Designing a minibinder against the bacteriophage SP-beta YorD domain-containing protein

The target is the YorD domain-containing protein of bacteriophage SP-beta.

Target sequence: MDIATAIHNLKPEYEFGIEYVVEDINGTLTLTWLQDIEDKPTDEEIDAKIIELQADWDNQEYVRERIKKYPSIEEQLDMQYWDSVNGTTTWADKIAEIKSAHPKT

Starting binder sequence: SEEILEILLEEGVRFLEELVEAFLRKGYPDREEREVFVEELRREYYRIVNEIRRVGREAGISPEVTRRIARRLARAFRRLAERVLNR

All structures and binding outcomes described here are computer predictions, and none has been measured.

Round 1 makes three replacements in the starting binder, Y28F, R43F and R78K, and the predicted binding verdict is neutral. Loop residue 28 loses its contact with target W91. On helix 2, R43 had formed a salt bridge with target D2 and a hydrogen bond with target T5, whereas F43 lies against target M1 and W57. On helix 3, K78 preserves a salt bridge with target E15. The new packing may offset the losses, but the individual effects cannot be separated. The starting design remains the parent, the best design so far and the basis for the next round.

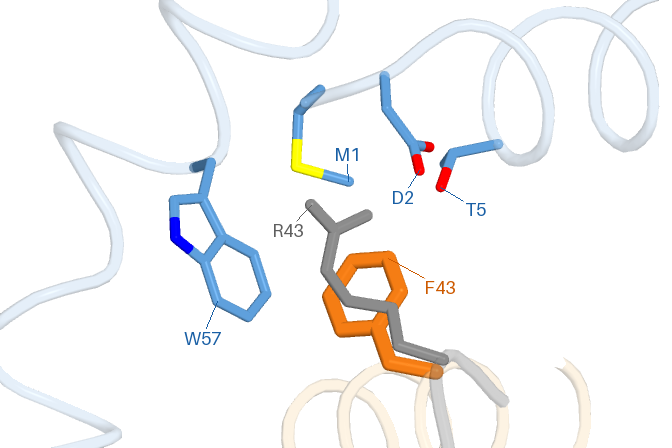
R43F beside target M1, D2, T5 and W57, with the old side chain in gray, the new one in orange and target residues in blue. Throughout, dashed lines are the polar contacts of just the one model drawn; the description keeps to bonds found in a majority of the models.

With Y28R in place in round 2, the binder is predicted to match the parent. Arginine rests against target W91 as tyrosine did, and its long side chain and flat charged group are reasonable partners for an aromatic ring. The replacement is not kept.

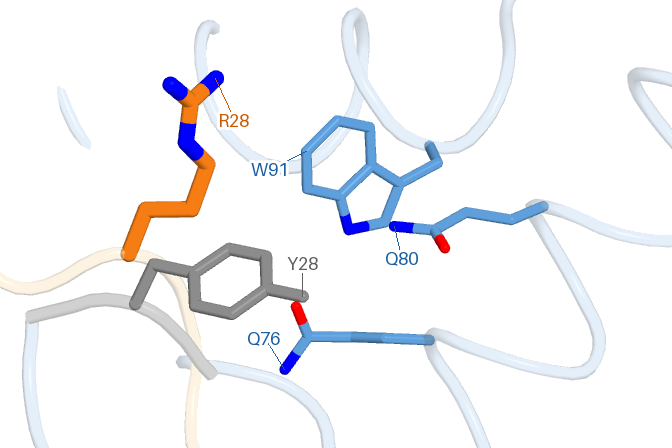
Y28R near target Q76, Q80 and W91.

Round 3 puts E33F on the binder, and computed affinity is level with the parent's. On helix 2, E33 touches target V63 and Y70, hydrogen bonds to that tyrosine and pairs with target R66. Phenylalanine gives up the polar bonds but lies against all three residues and target I67, while helix 1 loses contacts at F23 and R25. The exchange seems roughly even, and E33 stays.

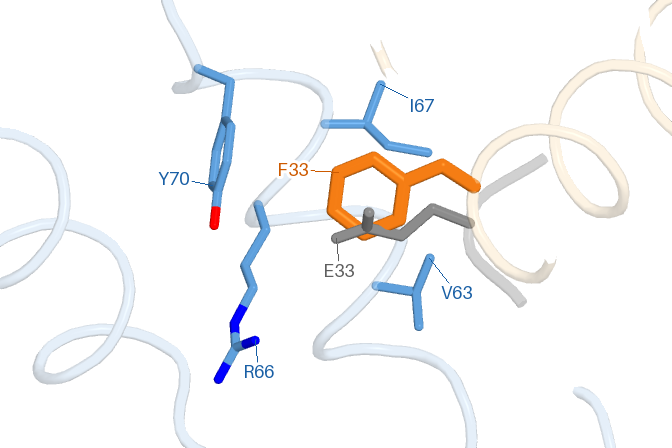
E33F among target V63, R66, I67 and Y70.

For A70Y in round 4, the modelled verdict on binding is neutral. The helix 3 alanine only grazes target G17 and I18, and the larger tyrosine settles against both. Filling this space brings no evident benefit, so the parent is unchanged.

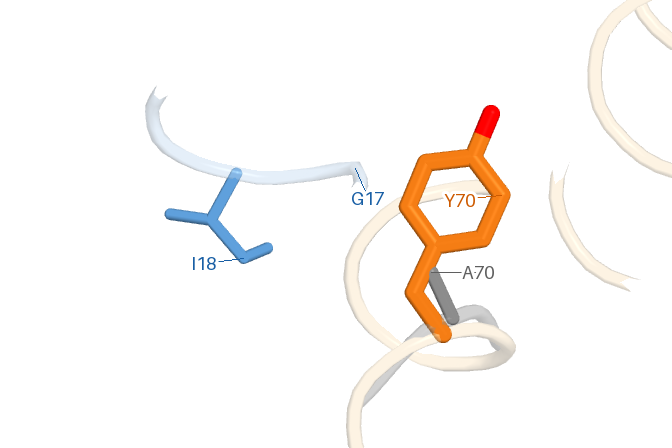
A70Y next to target G17 and I18.

Carrying Y28H, E32K and Y45F in round 5, the binder is expected to bind about as well as the parent. H28 lets go of target W91. On helix 2, K32 rests on target Q60, replacing the glutamate's hydrogen bond to target Y62 and salt bridge with target K104. Further along that helix, F45 skims target E15 and F16 just as tyrosine did. The lost bonds appear dispensable in this combination, and none of the replacements is retained.

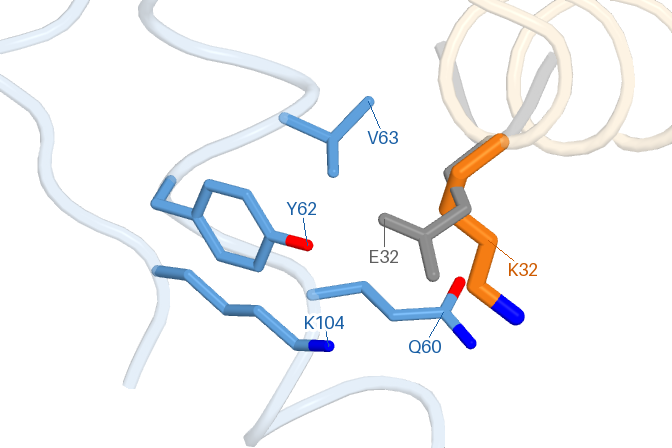
E32K with target Q60, Y62, V63 and K104.

Round 6 tests E32Y, and predicted affinity matches that of the parent. The ring trades the glutamate's polar bonds for packing against target Q60, Y62 and V63, while binder K26 gains a hydrogen bond to the backbone of target I67. Position 32 seems to accept quite different chemistries, and the parent stands.

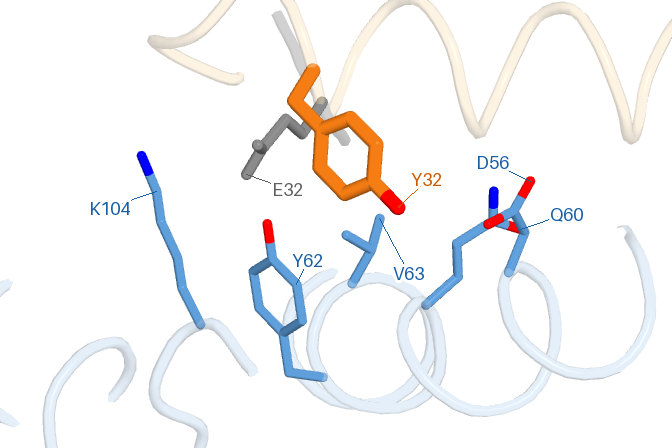
E32Y with target D56, Q60, Y62, V63 and K104.

Looking at E39M in round 7, the computed binding verdict is neutral. The helix 2 glutamate only brushes target T5, whereas methionine reaches target W57. A flexible nonpolar side chain suits a tryptophan surface, but the contact apparently adds little and the replacement is set aside.

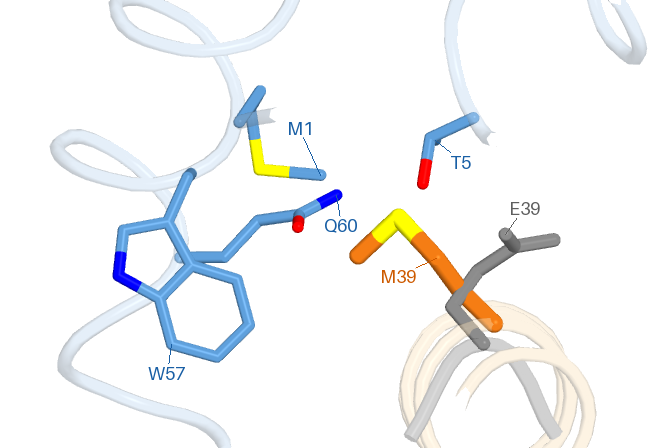
E39M near target M1, T5, W57 and Q60.

With Y45K in place in round 8, the binder is predicted to outbind the parent. Tyrosine had made only glancing contact with target E15 and F16, and lysine forms a salt bridge with that glutamate. Binder A74 also comes to rest against target E15, while the salt bridges from binder R78 to target E15 and from binder R25 to target E74 disappear. Since phenylalanine at position 45 left the local contacts unchanged in round 5, a well-placed positive charge is the likely source of the gain. The Y45K design becomes the parent.

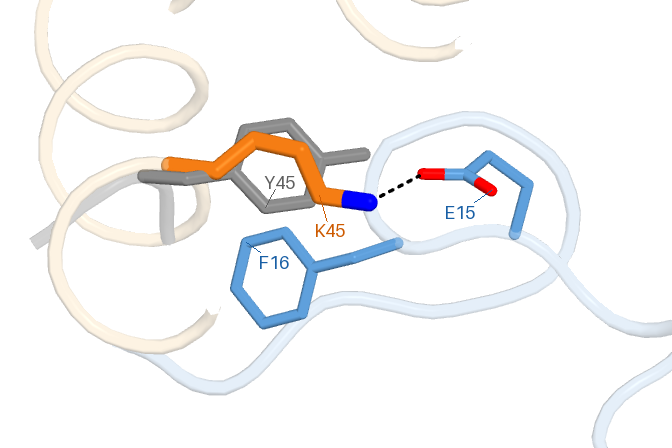
Y45K beside target E15 and F16.

Round 9 combines I7E, E35R and N50L, and modelled affinity is about equal to the new parent's. Position 7 on helix 1 makes no lasting target contact with either side chain, and R35 on helix 2 just reaches target Q60. Also on helix 2, L50 loses the asparagine's hydrogen bond to the backbone of target V22, but keeps contact with target F16 and adds target V21 and E23. Packing may compensate for the missing bond. The replacements are not carried forward.

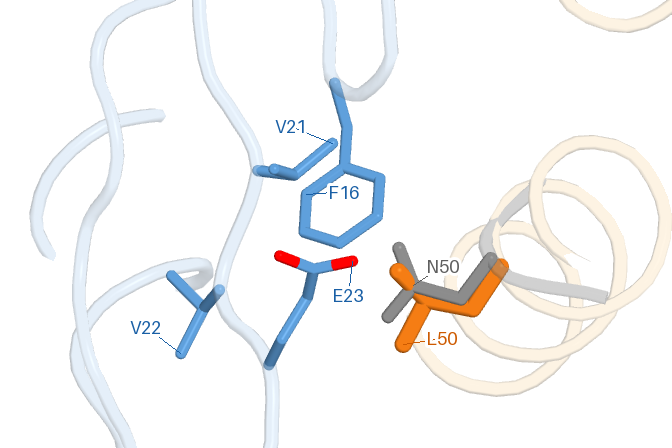
N50L with target F16, V21, V22 and E23.

For R42S, Y46M and R53W in round 10, the predicted binding verdict is strongly unfavorable. All three lie on helix 2. R42 had both leaned on and hydrogen bonded to target H8, and the short serine does neither. M46 touches that histidine but leaves target A4 and F16, where tyrosine sat. W53 finds no stable partner, whereas arginine lay across target V21 and L34 and paired with target E23. Disrupting so much of one helix face probably explains the large decline, although no single replacement can be blamed. The parent is kept.

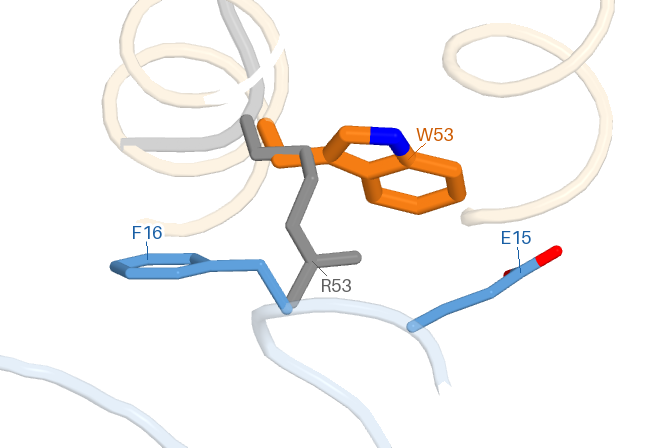
R53W with target E15 and F16, the old binder superimposed on the new pose.

With R78K alone in round 11, the binder appears in the model to match the parent. In this parent R78 has already lost its salt bridge with target E15, and lysine likewise stays clear of the target. A conservative change at an unengaged position has little to alter, and it is not adopted.

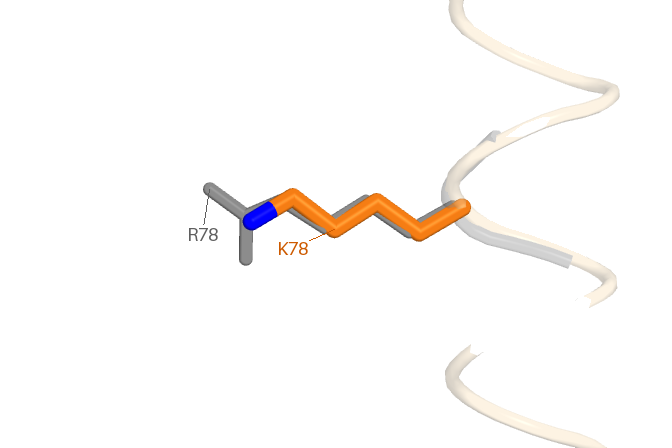
R78K on the binder, with no target residue close enough to be drawn.

Round 12 introduces E33Q, and expected affinity stays at the parent's level. Glutamine loses the salt bridge with target R66 and the hydrogen bond to target Y70, yet fits against target V63, I67 and Y70. As in round 3, the negative charge seems replaceable when packing is preserved. E33 is retained.

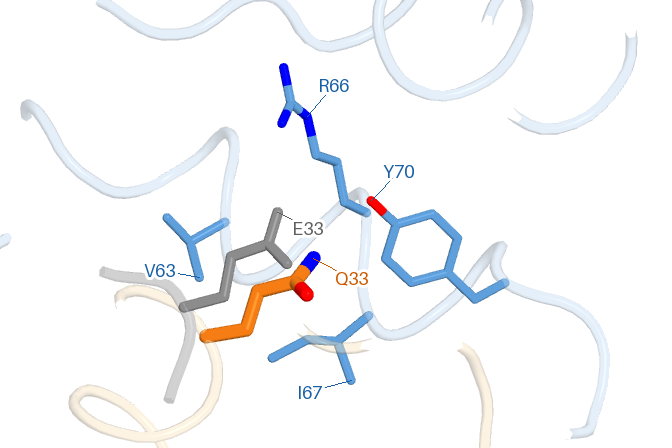
E33Q among target V63, R66, I67 and Y70.

Looking at Y46E in round 13, the modelled binding verdict is neutral. Glutamate maintains contact with target F16 but not target A4. Elsewhere, binder R67 meets target I18 and binder R78 regains its bridge to target E15. An aromatic ring thus seems unnecessary at position 46, though this does not reveal what methionine did in round 10. The parent is unchanged.

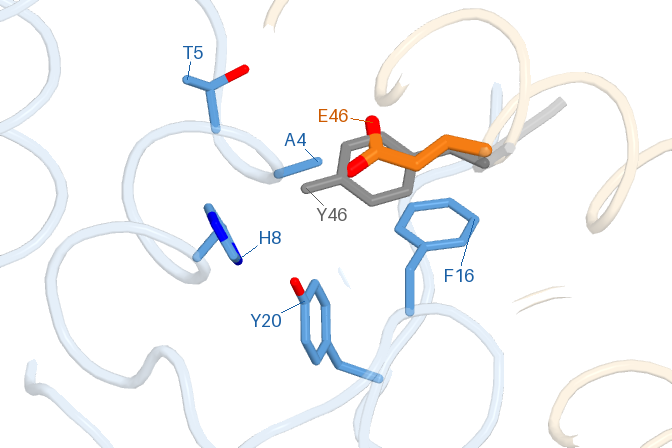
Y46E near target A4, T5, H8, F16 and Y20.

With R25T in round 14, the binder is predicted to equal the parent. This helix 1 position loses its packing against target I73 but keeps the hydrogen bond between their backbones. Such a bond needs no particular side chain, which may explain the tolerance. R25 stays.

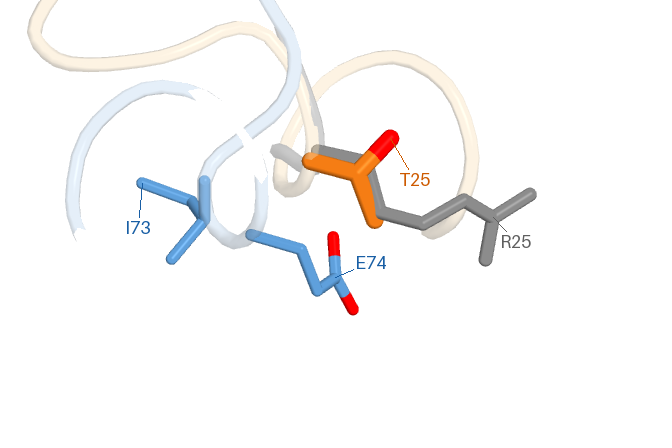
R25T beside target I73 and E74.

Round 15 places V36Y, E39Q and R67I on the binder, and predicted affinity increases relative to the parent. On helix 2, valine had touched target Q60 and V63, and tyrosine extends that contact to target R64 and I67. Q39 only skims target M1, W57 and Q60. On helix 3, isoleucine at position 67 sits against target I18, a nonpolar partner that arginine had scarcely reached. Better packing at positions 36 and 67 plausibly outweighs small losses at binder R25 and R53, but the round does not isolate either contribution. All three replacements pass into the new parent.

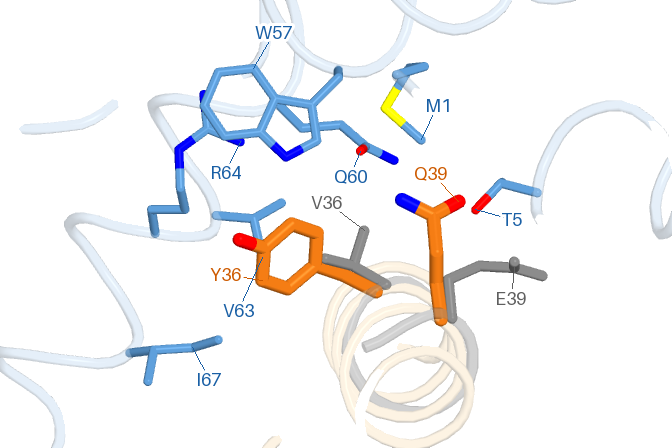
V36Y and E39Q with target M1, T5, W57, Q60, V63, R64 and I67.

For Y36K in round 16, the computed binding verdict is unfavorable. Lysine retains contact with target Q60 and V63 but loses target R64 and I67, and it brings a positive charge near that arginine. This single change suggests that the broad tyrosine ring is useful here, although it compares tyrosine with lysine and not with the original valine. The parent keeps Y36.

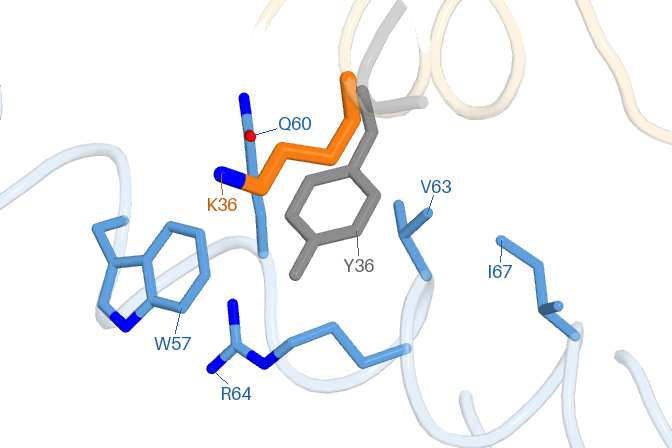
Y36K with target W57, Q60, V63, R64 and I67.

With G27S, D30E and E33R in place in round 17, the binder is predicted to underperform the parent. In the loop, S27 loses the glycine's backbone hydrogen bond to target Q76, and E30 loses the aspartate's salt bridges with target R66 and K99. R33 touches target I67 but gives up the glutamate's contacts with target V63, R66 and Y70. Polar bonds from binder R25 and E32 also vanish. Because position 33 tolerated uncharged residues earlier, the decline may reflect repulsion from target R66, a disturbed loop, or both. The replacements are discarded.

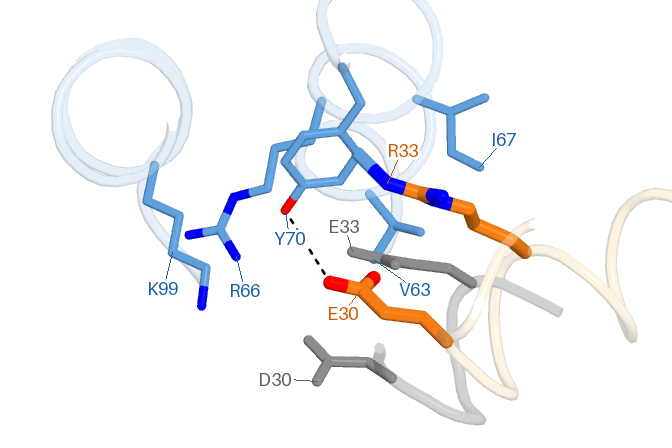
E33R and D30E near target V63, R66, I67, Y70 and K99.

The best design overall is the one from round 15, which carries V36Y, E39Q, Y45K and R67I. It is predicted to bind better than the starting design, and its interface is modelled with confidence.

Final binder sequence: SEEILEILLEEGVRFLEELVEAFLRKGYPDREEREYFVQELRREKYRIVNEIRRVGREAGISPEVTIRIARRLARAFRRLAERVLNR

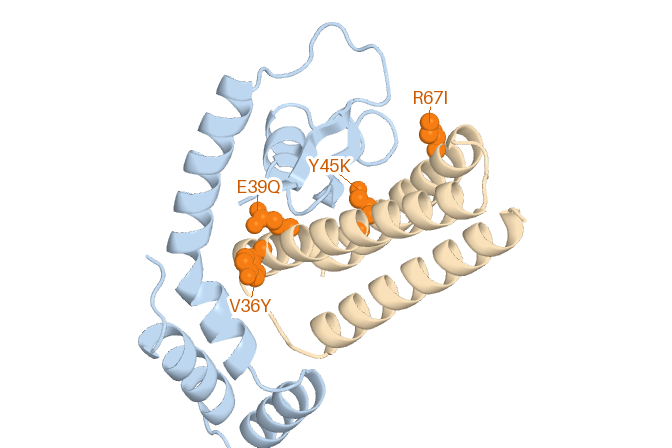
The final complex, with the target in pale blue, the binder in pale orange and side chains that differ from the start as orange spheres.

Against this target, the predictions favor a binder whose helix 2 carries most of the interface. The clearest preferences are a lysine at position 45 to pair with target E15 and a broad side chain, here tyrosine, at position 36 to cover target Q60, V63, R64 and I67. The favored design also keeps R42 against target H8, surrounds target F16 with Y46, V49 and N50, and offers R53 and R57 to target E23. On helix 3, a nonpolar residue at position 67 suits target I18, though it was tested only in combination. Around the first loop, G27 bonds through its backbone to target Q76, and the acidic D30 and E33 face target R66.

The predictions argue against lysine at position 36, against removing the arginines at 42 and 53 together with Y46, and against a positive charge at 33 combined with changes at 27 and 30. Binder positions 25, 28, 32, 39, 46, 70 and 78 tolerate the single replacements tried, as does 33 when the new residue is uncharged, but added contact at such sites does not by itself improve predicted binding.